The starting design was a 91-residue minibinder directed at a Streptomyces alpha-L-rhamnosidase C-terminal domain-containing protein.

Target sequence: DWMFQNIGGLSAVEPGYKRSRIAPVPGGDLTRGSGSLHTVHGLLSSRWTDRDGVFTLKVTVPVNTVAEVHVPADTRRAVTEGGRPADKAKGVRFLRMEHGAAVFQVGSGTYDFAAGPDSH

Starting binder: NNSSSGPLTLTFIMEQDIGGESFEIEVSLVAEKADGKKKKISVKKVEKALSSHEEMALSYLGDSPKLEKKIKKAFKKLKAQALETVKAFNQ

The predicted pose of the binder on its target:
């Protein structure tokens, strides 16, 4: 099964665009996790914490890359980025709710997602 | 032995040279002890967490069958190492 993307949306972007799916799986006894891929085009990474009912996720996306970021949350309204509602955050576009996560599309940059009752 | 009463940090680092590009793959997971008796770390949760990082890498590297095969092979080894480490810790 291919990584599913909205082909209509991505087919309109410039050739050579990279895509990534960032979908951390927290829970149980796992309270922190991270993963990175260091490339010649930059760092692709995620770093999450899951503590005291608050989930955080720092994401770095290299240039010429669009990422689908899955933030564990019960609703889209529970998610912030950079301290503001994620669906109003610059460069962050809500796509859908899927399997207990809010899914956002982001371009290159660094993003600070949080989900929880009142993460700040 | 009681040496495992603190947090367990699992760190896996591997380097891949794929298609003339060098990729450093680093994964780190932290399990924190619960109150009372030591809790066993879920092997299934560790495997799922590693698989999410694998998907991040595979989705980024595109549709090259050669690159896909190399990344899957690297993560198979990483998961096997993680499984052994977690099982040893749980004993």
């Amino acid at each position: 099964d291919w990584m599913f993307q909205n082909i209509g949306g991505l087919s309109a972007v410039e050739p050579g665009y990279k895509r990534s799916r960032i979908a951390p799986v927290p829970g149980g006894d796992l309270t922190r996790g991270s993963g990175s891929l260091h490339t010649v085009h930059g760092l692709l990474s995620s770093r999450w914490t899951d503590r005291d009912g608050v989930f955080t996720l720092k994401v770095t996306v290299p240039v010429n890359t669009v990422a689908e970021v899955h933030v564990p949350a019960d609703t889209r309204r529970a998610v912030t980025e950079g301290g503001r509602p994620a669906d109003k955050a610059k460069g962050v576009r809500f796509l859908r709710m899927e399997h207990g996560a809010a899914v956002f599309q982001v371009g290159s940059g660094t993003y600070d997602f949080a989900a929880g009752p009142d993460s700040h | 032995n009681n040496s495992s009463s603190g947090p367990l940090t699992l760190t896996f680092i591997m380097e891949q040279d794929i298609g003339g590009e060098s990729f450093e793959i680093e994964v780190s997971l932290v399990a924190e002890k619960a109150d009372g008796k030591k809790k066993k770390i879920s092997v299934k949760k560790v495997e799922k967490a590693l698989s999410s990082h694998e998907e991040m890498a595979l989705s980024y590297l595109g549709d090259s069958p050669k690159l896909e095969k190399k990344i899957k092979k690297a993560f198979k080894k990483l998961k096997a190492q993680a499984l052994e480490t977690v099982k040893a810790f749980n004993q």

The binder's second strand paired with the target backbone through Glu24, Glu26, Ser28 and Val30, and the adjoining loop residue Glu32 extended this pairing. Its first helix laid His53, Met56, Ser59 and Tyr60 over a target surface that included Ile22, Gly35, Leu37 and Leu44. All structures and binding outcomes described here were computed, and none was measured. Each mutant was made from, and compared with, the best design so far, termed the template.

## Mutant 1: p.Phe23Pro

With p.Phe23Pro present, the binder's hold on the target was predicted to loosen greatly. Phe23, in the pairing strand, had rested against target Thr39, whereas the mutant could not be placed reliably. Proline lacks an amide hydrogen and restricts the backbone, so it probably distorted the strand.

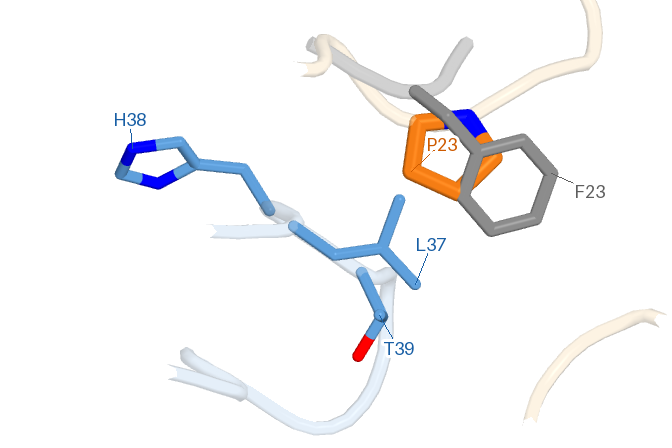
Close-up of p.Phe23Pro, with the old side chain gray, the new one orange, and target Leu37, His38 and Thr39 blue. Throughout, dashed lines are the polar contacts of just the one model drawn; the discussion ignores those that don't recur across predictions.

## Mutant 2: p.Lys48Pro

When p.Lys48Pro was put into the binder, predicted affinity fell sharply. Lys48 had only grazed target Val25, yet no dependable binding arrangement remained. Disruption of the first helix by proline was a likelier cause than loss of that marginal contact.

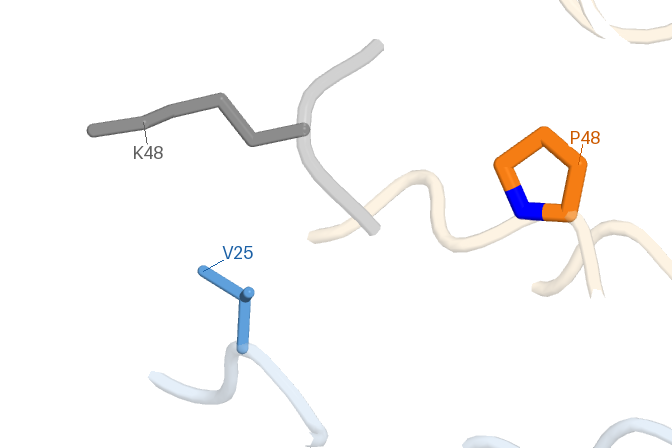
The p.Lys48Pro replacement, superimposed on the template pose, beside target Val25.

## Mutant 3: p.Ala31Val/p.Ala49Leu

Engineering in p.Ala31Val/p.Ala49Leu gave the target a much looser predicted partner. Strand residue Ala31 had contacted target Asp29, and helix residue Ala49 had lain just within reach of target Val25 and Leu30. The mutant's position was uncertain. Added bulk may have crowded the interface, but neither replacement was tested alone.

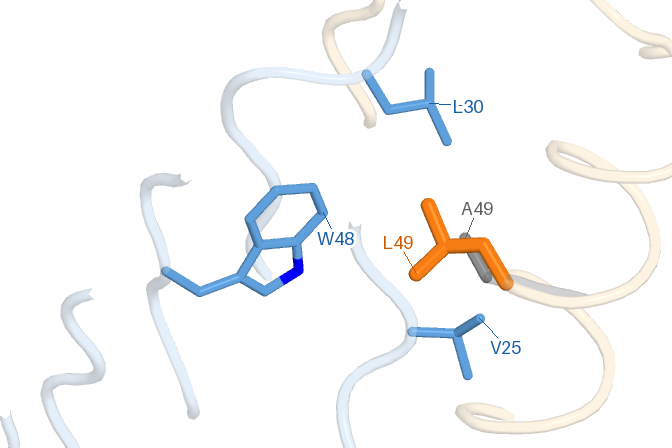
The p.Ala49Leu replacement, superimposed on the template pose, with target Val25, Leu30 and Trp48.

## Mutant 4: p.Gln16Phe

The replacement p.Gln16Phe was predicted to make the design bind better, and it entered the template. Neither glutamine nor phenylalanine at this first-strand position touched the target consistently, so the contacts did not explain the gain.

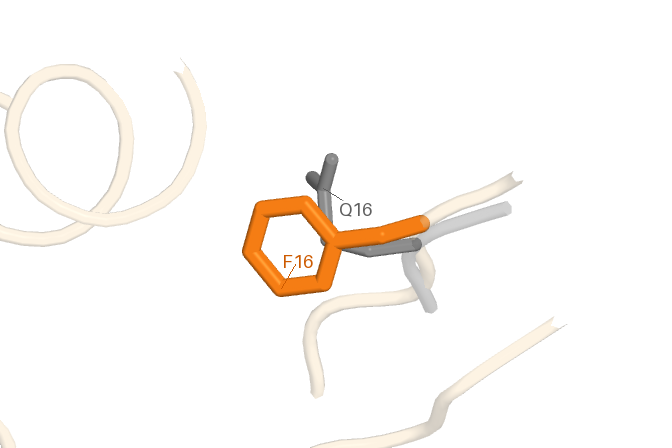
The p.Gln16Phe site, with no target residue close enough to draw.

## Mutant 5: p.Glu32Asp

With p.Glu32Asp in place, the modelled hold loosened markedly. The shorter loop residue kept its backbone hydrogen bond with target Asp29 and still lay against target Thr31, but lost a hydrogen bond to Thr31 and a salt bridge to target Arg51. Reduced reach plausibly caused these losses, although whether they accounted for so large a decline was unclear.

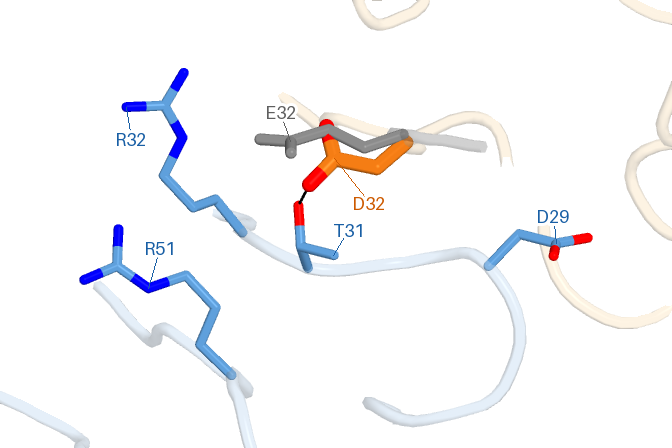
The p.Glu32Asp replacement with target Asp29, Thr31, Arg32 and Arg51.

## Mutant 6: p.His53Phe

When p.His53Phe was introduced, computed affinity rose, and the mutant became the template. In the first helix, histidine had contacted target Ser34 and Gly35 and hydrogen-bonded to the Ser34 backbone. Phenylalanine gave up that bond but also covered target Gly33. Binder Ser52, Met56 and Ala57 gained contacts with target Val25, Ser46 and Leu37, respectively. Glycines leave a strand's backbone exposed, which probably offered a flat seat for the nonpolar ring.

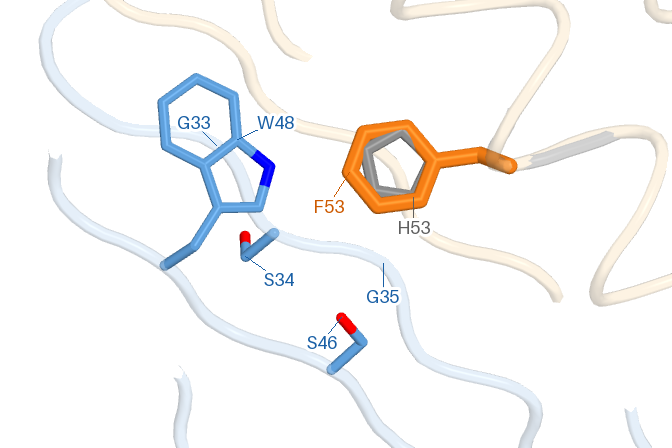
The p.His53Phe replacement with target Gly33, Ser34, Gly35, Ser46 and Trp48.

## Mutant 7: p.Glu26Arg/p.Ala57Phe

Once p.Glu26Arg/p.Ala57Phe was built in, the binder was a tighter predicted partner, and both replacements were retained. Arg26 preserved the strand's backbone pairing with target Ser36. On the helix, Ala57 had reached only target Leu37, whereas Phe57 spanned Gly35, Ser36 and Leu37. Binder Met56 and Tyr60 also gained backbone hydrogen bonds to target Ser20 and Arg19, respectively. Broader aromatic coverage may have helped, but the two replacements were not separated.

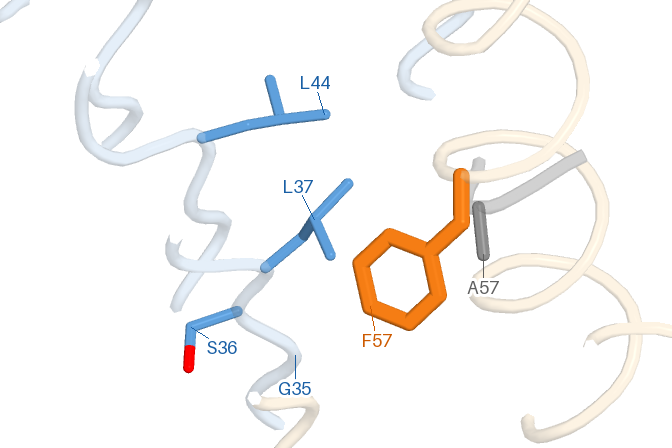
The p.Ala57Phe replacement with target Gly35, Ser36, Leu37 and Leu44.

## Mutant 8: p.Phe57His

The replacement p.Phe57His was predicted to make binding far worse. Histidine still met target Ser36 and Leu37 and added a hydrogen bond to the Ser36 backbone, but no longer covered Gly35. This patch apparently preferred a nonpolar ring, perhaps because the new bond did not repay the cost of removing water from histidine.

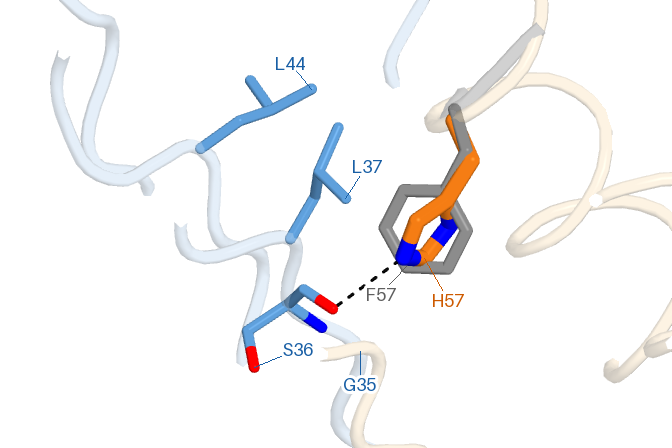
The p.Phe57His replacement with target Gly35, Ser36, Leu37 and Leu44.

## Mutant 9: positions 28, 45, 49 and 60

With p.Ser28Asn/p.Lys45Ile/p.Ala49Phe/p.Tyr60Ser present, the hold was expected to loosen greatly. Asn28 kept the strand paired with target Ser34. In the helix, Ile45 lost lysine's hydrogen bond to the target Pro26 backbone, while Phe49 pressed against target Leu30, Gly33 and Trp48. Tyr60 had contacted target Lys18, Leu37, Leu44, Pro62 and Thr65 and paired with the Arg19 backbone, whereas serine met only target Ser20. Removing that broadly engaged ring was a plausible cause, though not an isolated one.

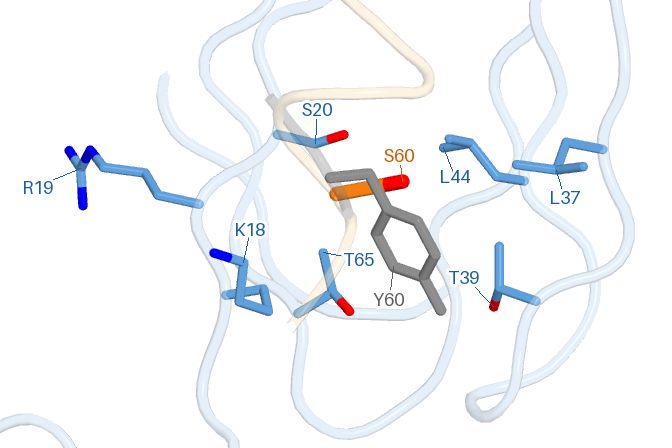
The p.Tyr60Ser replacement with target Lys18, Arg19, Ser20, Leu37, Leu44 and Thr65.

## Mutant 10: p.Lys37Leu

When p.Lys37Leu was introduced, predicted affinity stayed about level, and the template was unchanged. This loop position made no lasting target contact with either side chain, consistent with its tolerance of the lost charge.

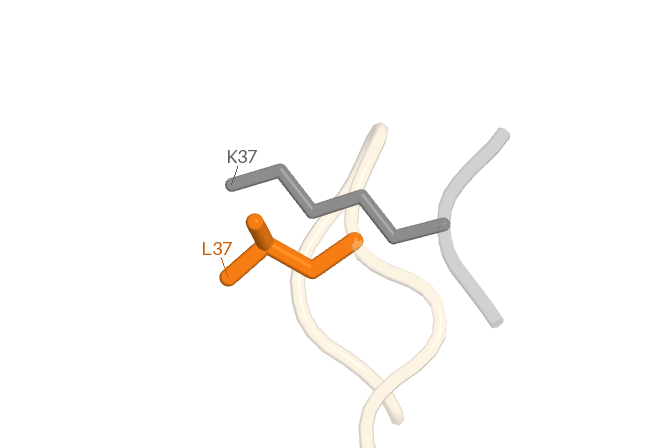
The p.Lys37Leu site, with no target residue near enough to show.

## Mutant 11: positions 25, 30, 57 and 61

Engineering in p.Ile25Phe/p.Val30Ala/p.Phe57Ala/p.Leu61Phe produced a far looser modelled partner. Phe25 in the strand and Phe61 in a loop maintained contact with target Leu37, and Ala30 kept the pairing with target Thr31 and Arg32. Ala57, however, lost the ring's contacts with target Gly35 through Leu37, and binder Glu32 lost its hydrogen bonds to target Asp29 and Thr31. Nearby aromatics seemingly could not substitute for Phe57, although any of the four replacements could have contributed.

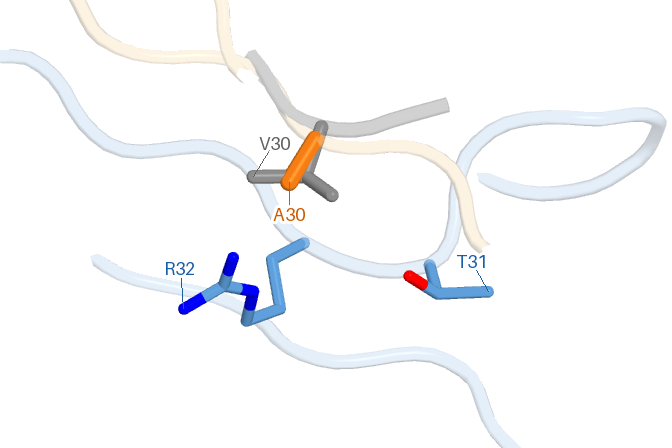
The p.Val30Ala replacement with target Thr31 and Arg32.

## Mutant 12: p.Glu15Lys

The replacement p.Glu15Lys made little difference to predicted binding and was not retained. Neither residue at this first-strand position engaged the target steadily. Binder Met56 lost its backbone hydrogen bond to target Ser20 without evident cost.

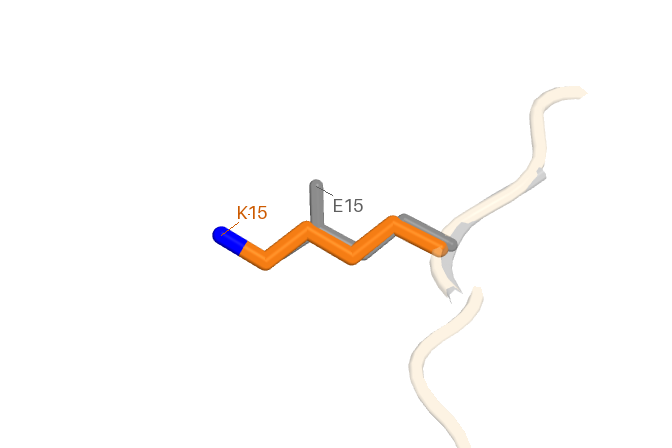
The p.Glu15Lys site, with no target residue within drawing range.

## Mutant 13: p.Ala49Ile/p.Met56Asp

With p.Ala49Ile/p.Met56Asp in the first helix, the computed hold weakened severely. Ile49 reached target Val25, Leu30 and Trp48. Met56 had lain against target Arg21, Ile22, Gly35, Leu44 and Ser46, of which aspartate kept only Ile22, while bonding to the target Ala23 backbone. Binder Glu32 again lost its hydrogen bonds to target Asp29 and Thr31. A short, charged side chain probably suited methionine's largely nonpolar site poorly, but bulk at position 49 may have shared the blame.

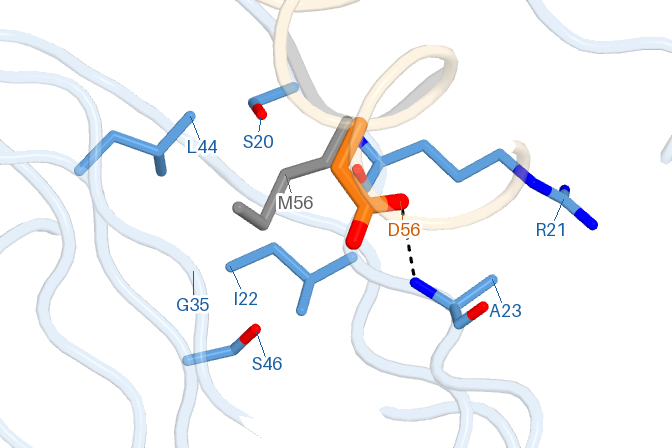
The p.Met56Asp replacement with target Arg21, Ile22, Ala23, Gly35, Leu44 and Ser46.

## Mutant 14: p.Asp63Asn

When p.Asp63Asn was put in, modelled affinity was roughly unchanged, and the template stood. Neither the acid nor the amide had a persistent target contact, suggesting that this loop charge mattered little.

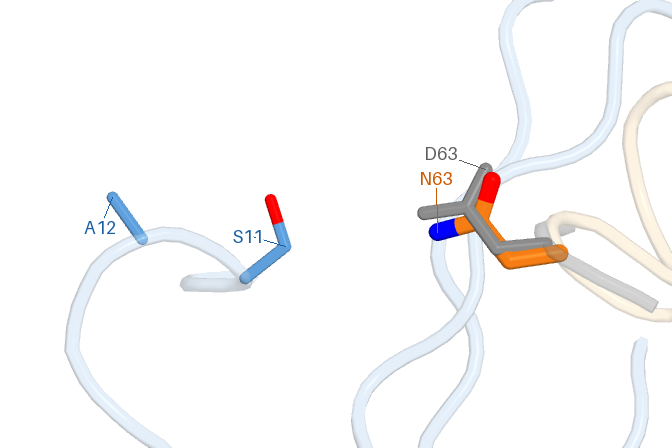
The p.Asp63Asn replacement with target Ser11 and Ala12.

## Mutant 15: positions 22, 34, 48 and 61

Building in p.Ser22Pro/p.Ala34Lys/p.Lys48Arg/p.Leu61Val gave the target a tighter predicted partner, and all four replacements joined the template. Pro22, like serine, only skimmed target His38 through Val40, and loop residue 34 remained without steady contact. Arg48 settled against target Val25, which lysine had merely brushed, while Val61 drew back from target Leu37. Binder Glu32 lost its salt bridge to target Arg51, and binder Phe23 and Met56 shed some packing. Arginine's closer fit may have helped, but the contacts did not clearly explain the gain.

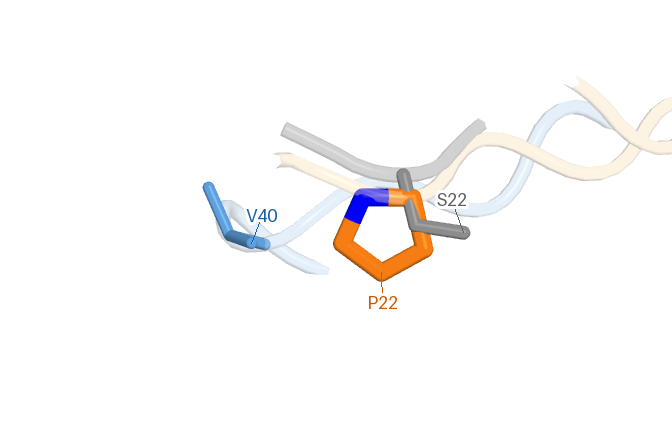
The p.Ser22Pro replacement beside target Val40.

## Mutant 16: p.Glu32Arg

The replacement p.Glu32Arg was predicted to leave binding much as before and was not adopted. Arginine kept the backbone bond with target Asp29 but lost the contacts with target Thr31, to which binder Val30 gained a backbone hydrogen bond. A negative charge thus seemed unnecessary here in this template, leaving the earlier aspartate result incompletely explained.

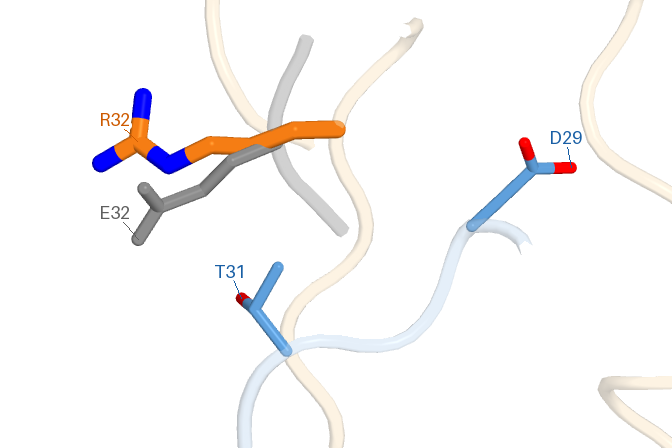
The p.Glu32Arg replacement with target Asp29 and Thr31.

## Mutant 17: p.Leu78Ile

With p.Leu78Ile present, the predicted hold stayed about the same, and leucine was kept. Neither isomer at this second-helix position contacted the target consistently, and their similar chemistry probably disturbed the fold little.

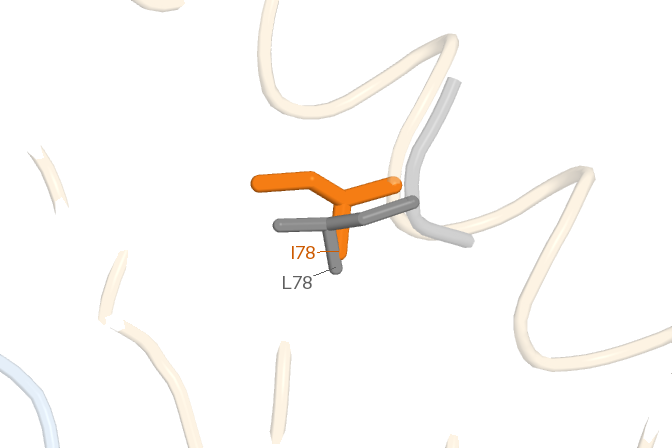
The p.Leu78Ile site, with no target residue close enough to appear.

## Mutant 18: positions 29, 32, 34 and 55

When p.Leu29Gln/p.Glu32Pro/p.Lys34Tyr/p.Glu55Asp was introduced, predicted affinity fell steeply, and no reliable complex emerged. Strand residue Leu29 had lightly touched target Arg32, Gly33 and Trp48, helix residue Glu55 had grazed target Arg21, and Lys34 had lacked steady contact. Proline might have broken the backbone pairing of position 32 with target Asp29, or glutamine might have unsettled nonpolar packing, but these effects could not be distinguished.

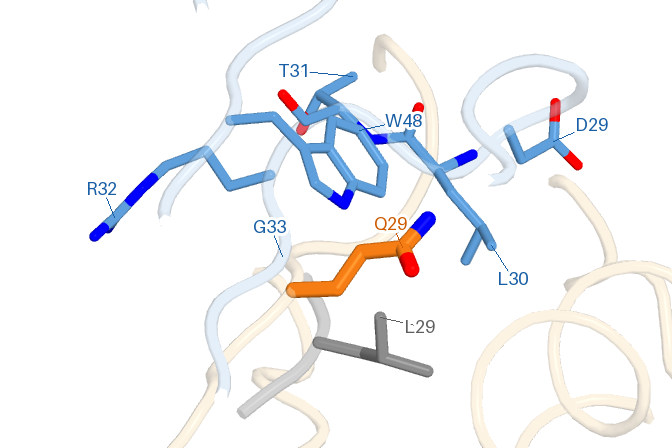
The p.Leu29Gln replacement, superimposed on the template pose, with target Asp29 through Gly33 and Trp48.

## Final design and target preferences

Mutant 15 was the best design overall, with a confidently modelled interface and far better predicted binding than the start. It carried p.Gln16Phe/p.Ser22Pro/p.Glu26Arg/p.Ala34Lys/p.Lys48Arg/p.His53Phe/p.Ala57Phe/p.Leu61Val.

Final binder: NNSSSGPLTLTFIMEFDIGGEPFEIRVSLVAEKKDGKKKKISVKKVERALSSFEEMFLSYVGDSPKLEKKIKKAFKKLKAQALETVKAFNQ

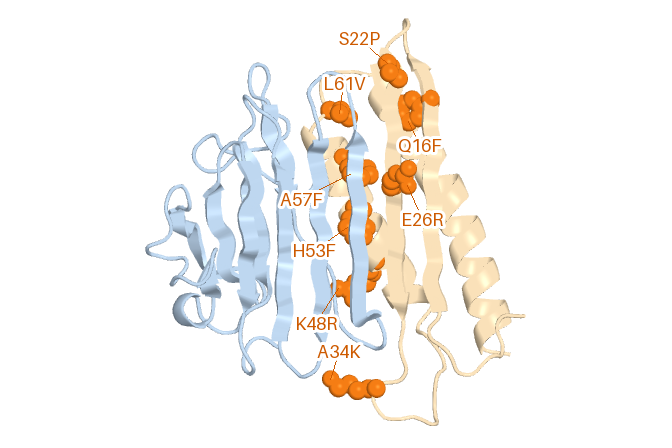
The final complex, with the target pale blue, the binder pale orange, and side chains differing from the start as orange spheres.

The predictions favored a binder that paired one strand with the target and covered the neighboring surface with large hydrophobic helix residues. Binder positions 24, 26, 28, 30 and 32 supplied backbone hydrogen bonds along target Asp29 to His38. Phenylalanine was preferred to histidine at both 53 and 57, over target Gly33 to Leu37. Met56 against target Ile22 and Leu44, and Tyr60 among target Leu37, Leu44 and Pro62, also appeared worth keeping, although both were replaced only in combinations. Binder Lys45 and Ser59 added hydrogen bonds to the target backbone, while Arg48 and Ser52 covered target Val25. Binder Phe16 was favored for reasons the contacts did not reveal.

The predictions disfavored proline at binder positions 23 and 48, though it was accommodated at 22, and aspartate at 32, though arginine was tolerated there. Less certainly, they argued against small or charged residues at 56, 57 and 60, and against enlarging Ala49, since every combination that did so fared much worse. The single replacements at 15, 37, 63 and 78, which lacked steady target contacts, made little predicted difference.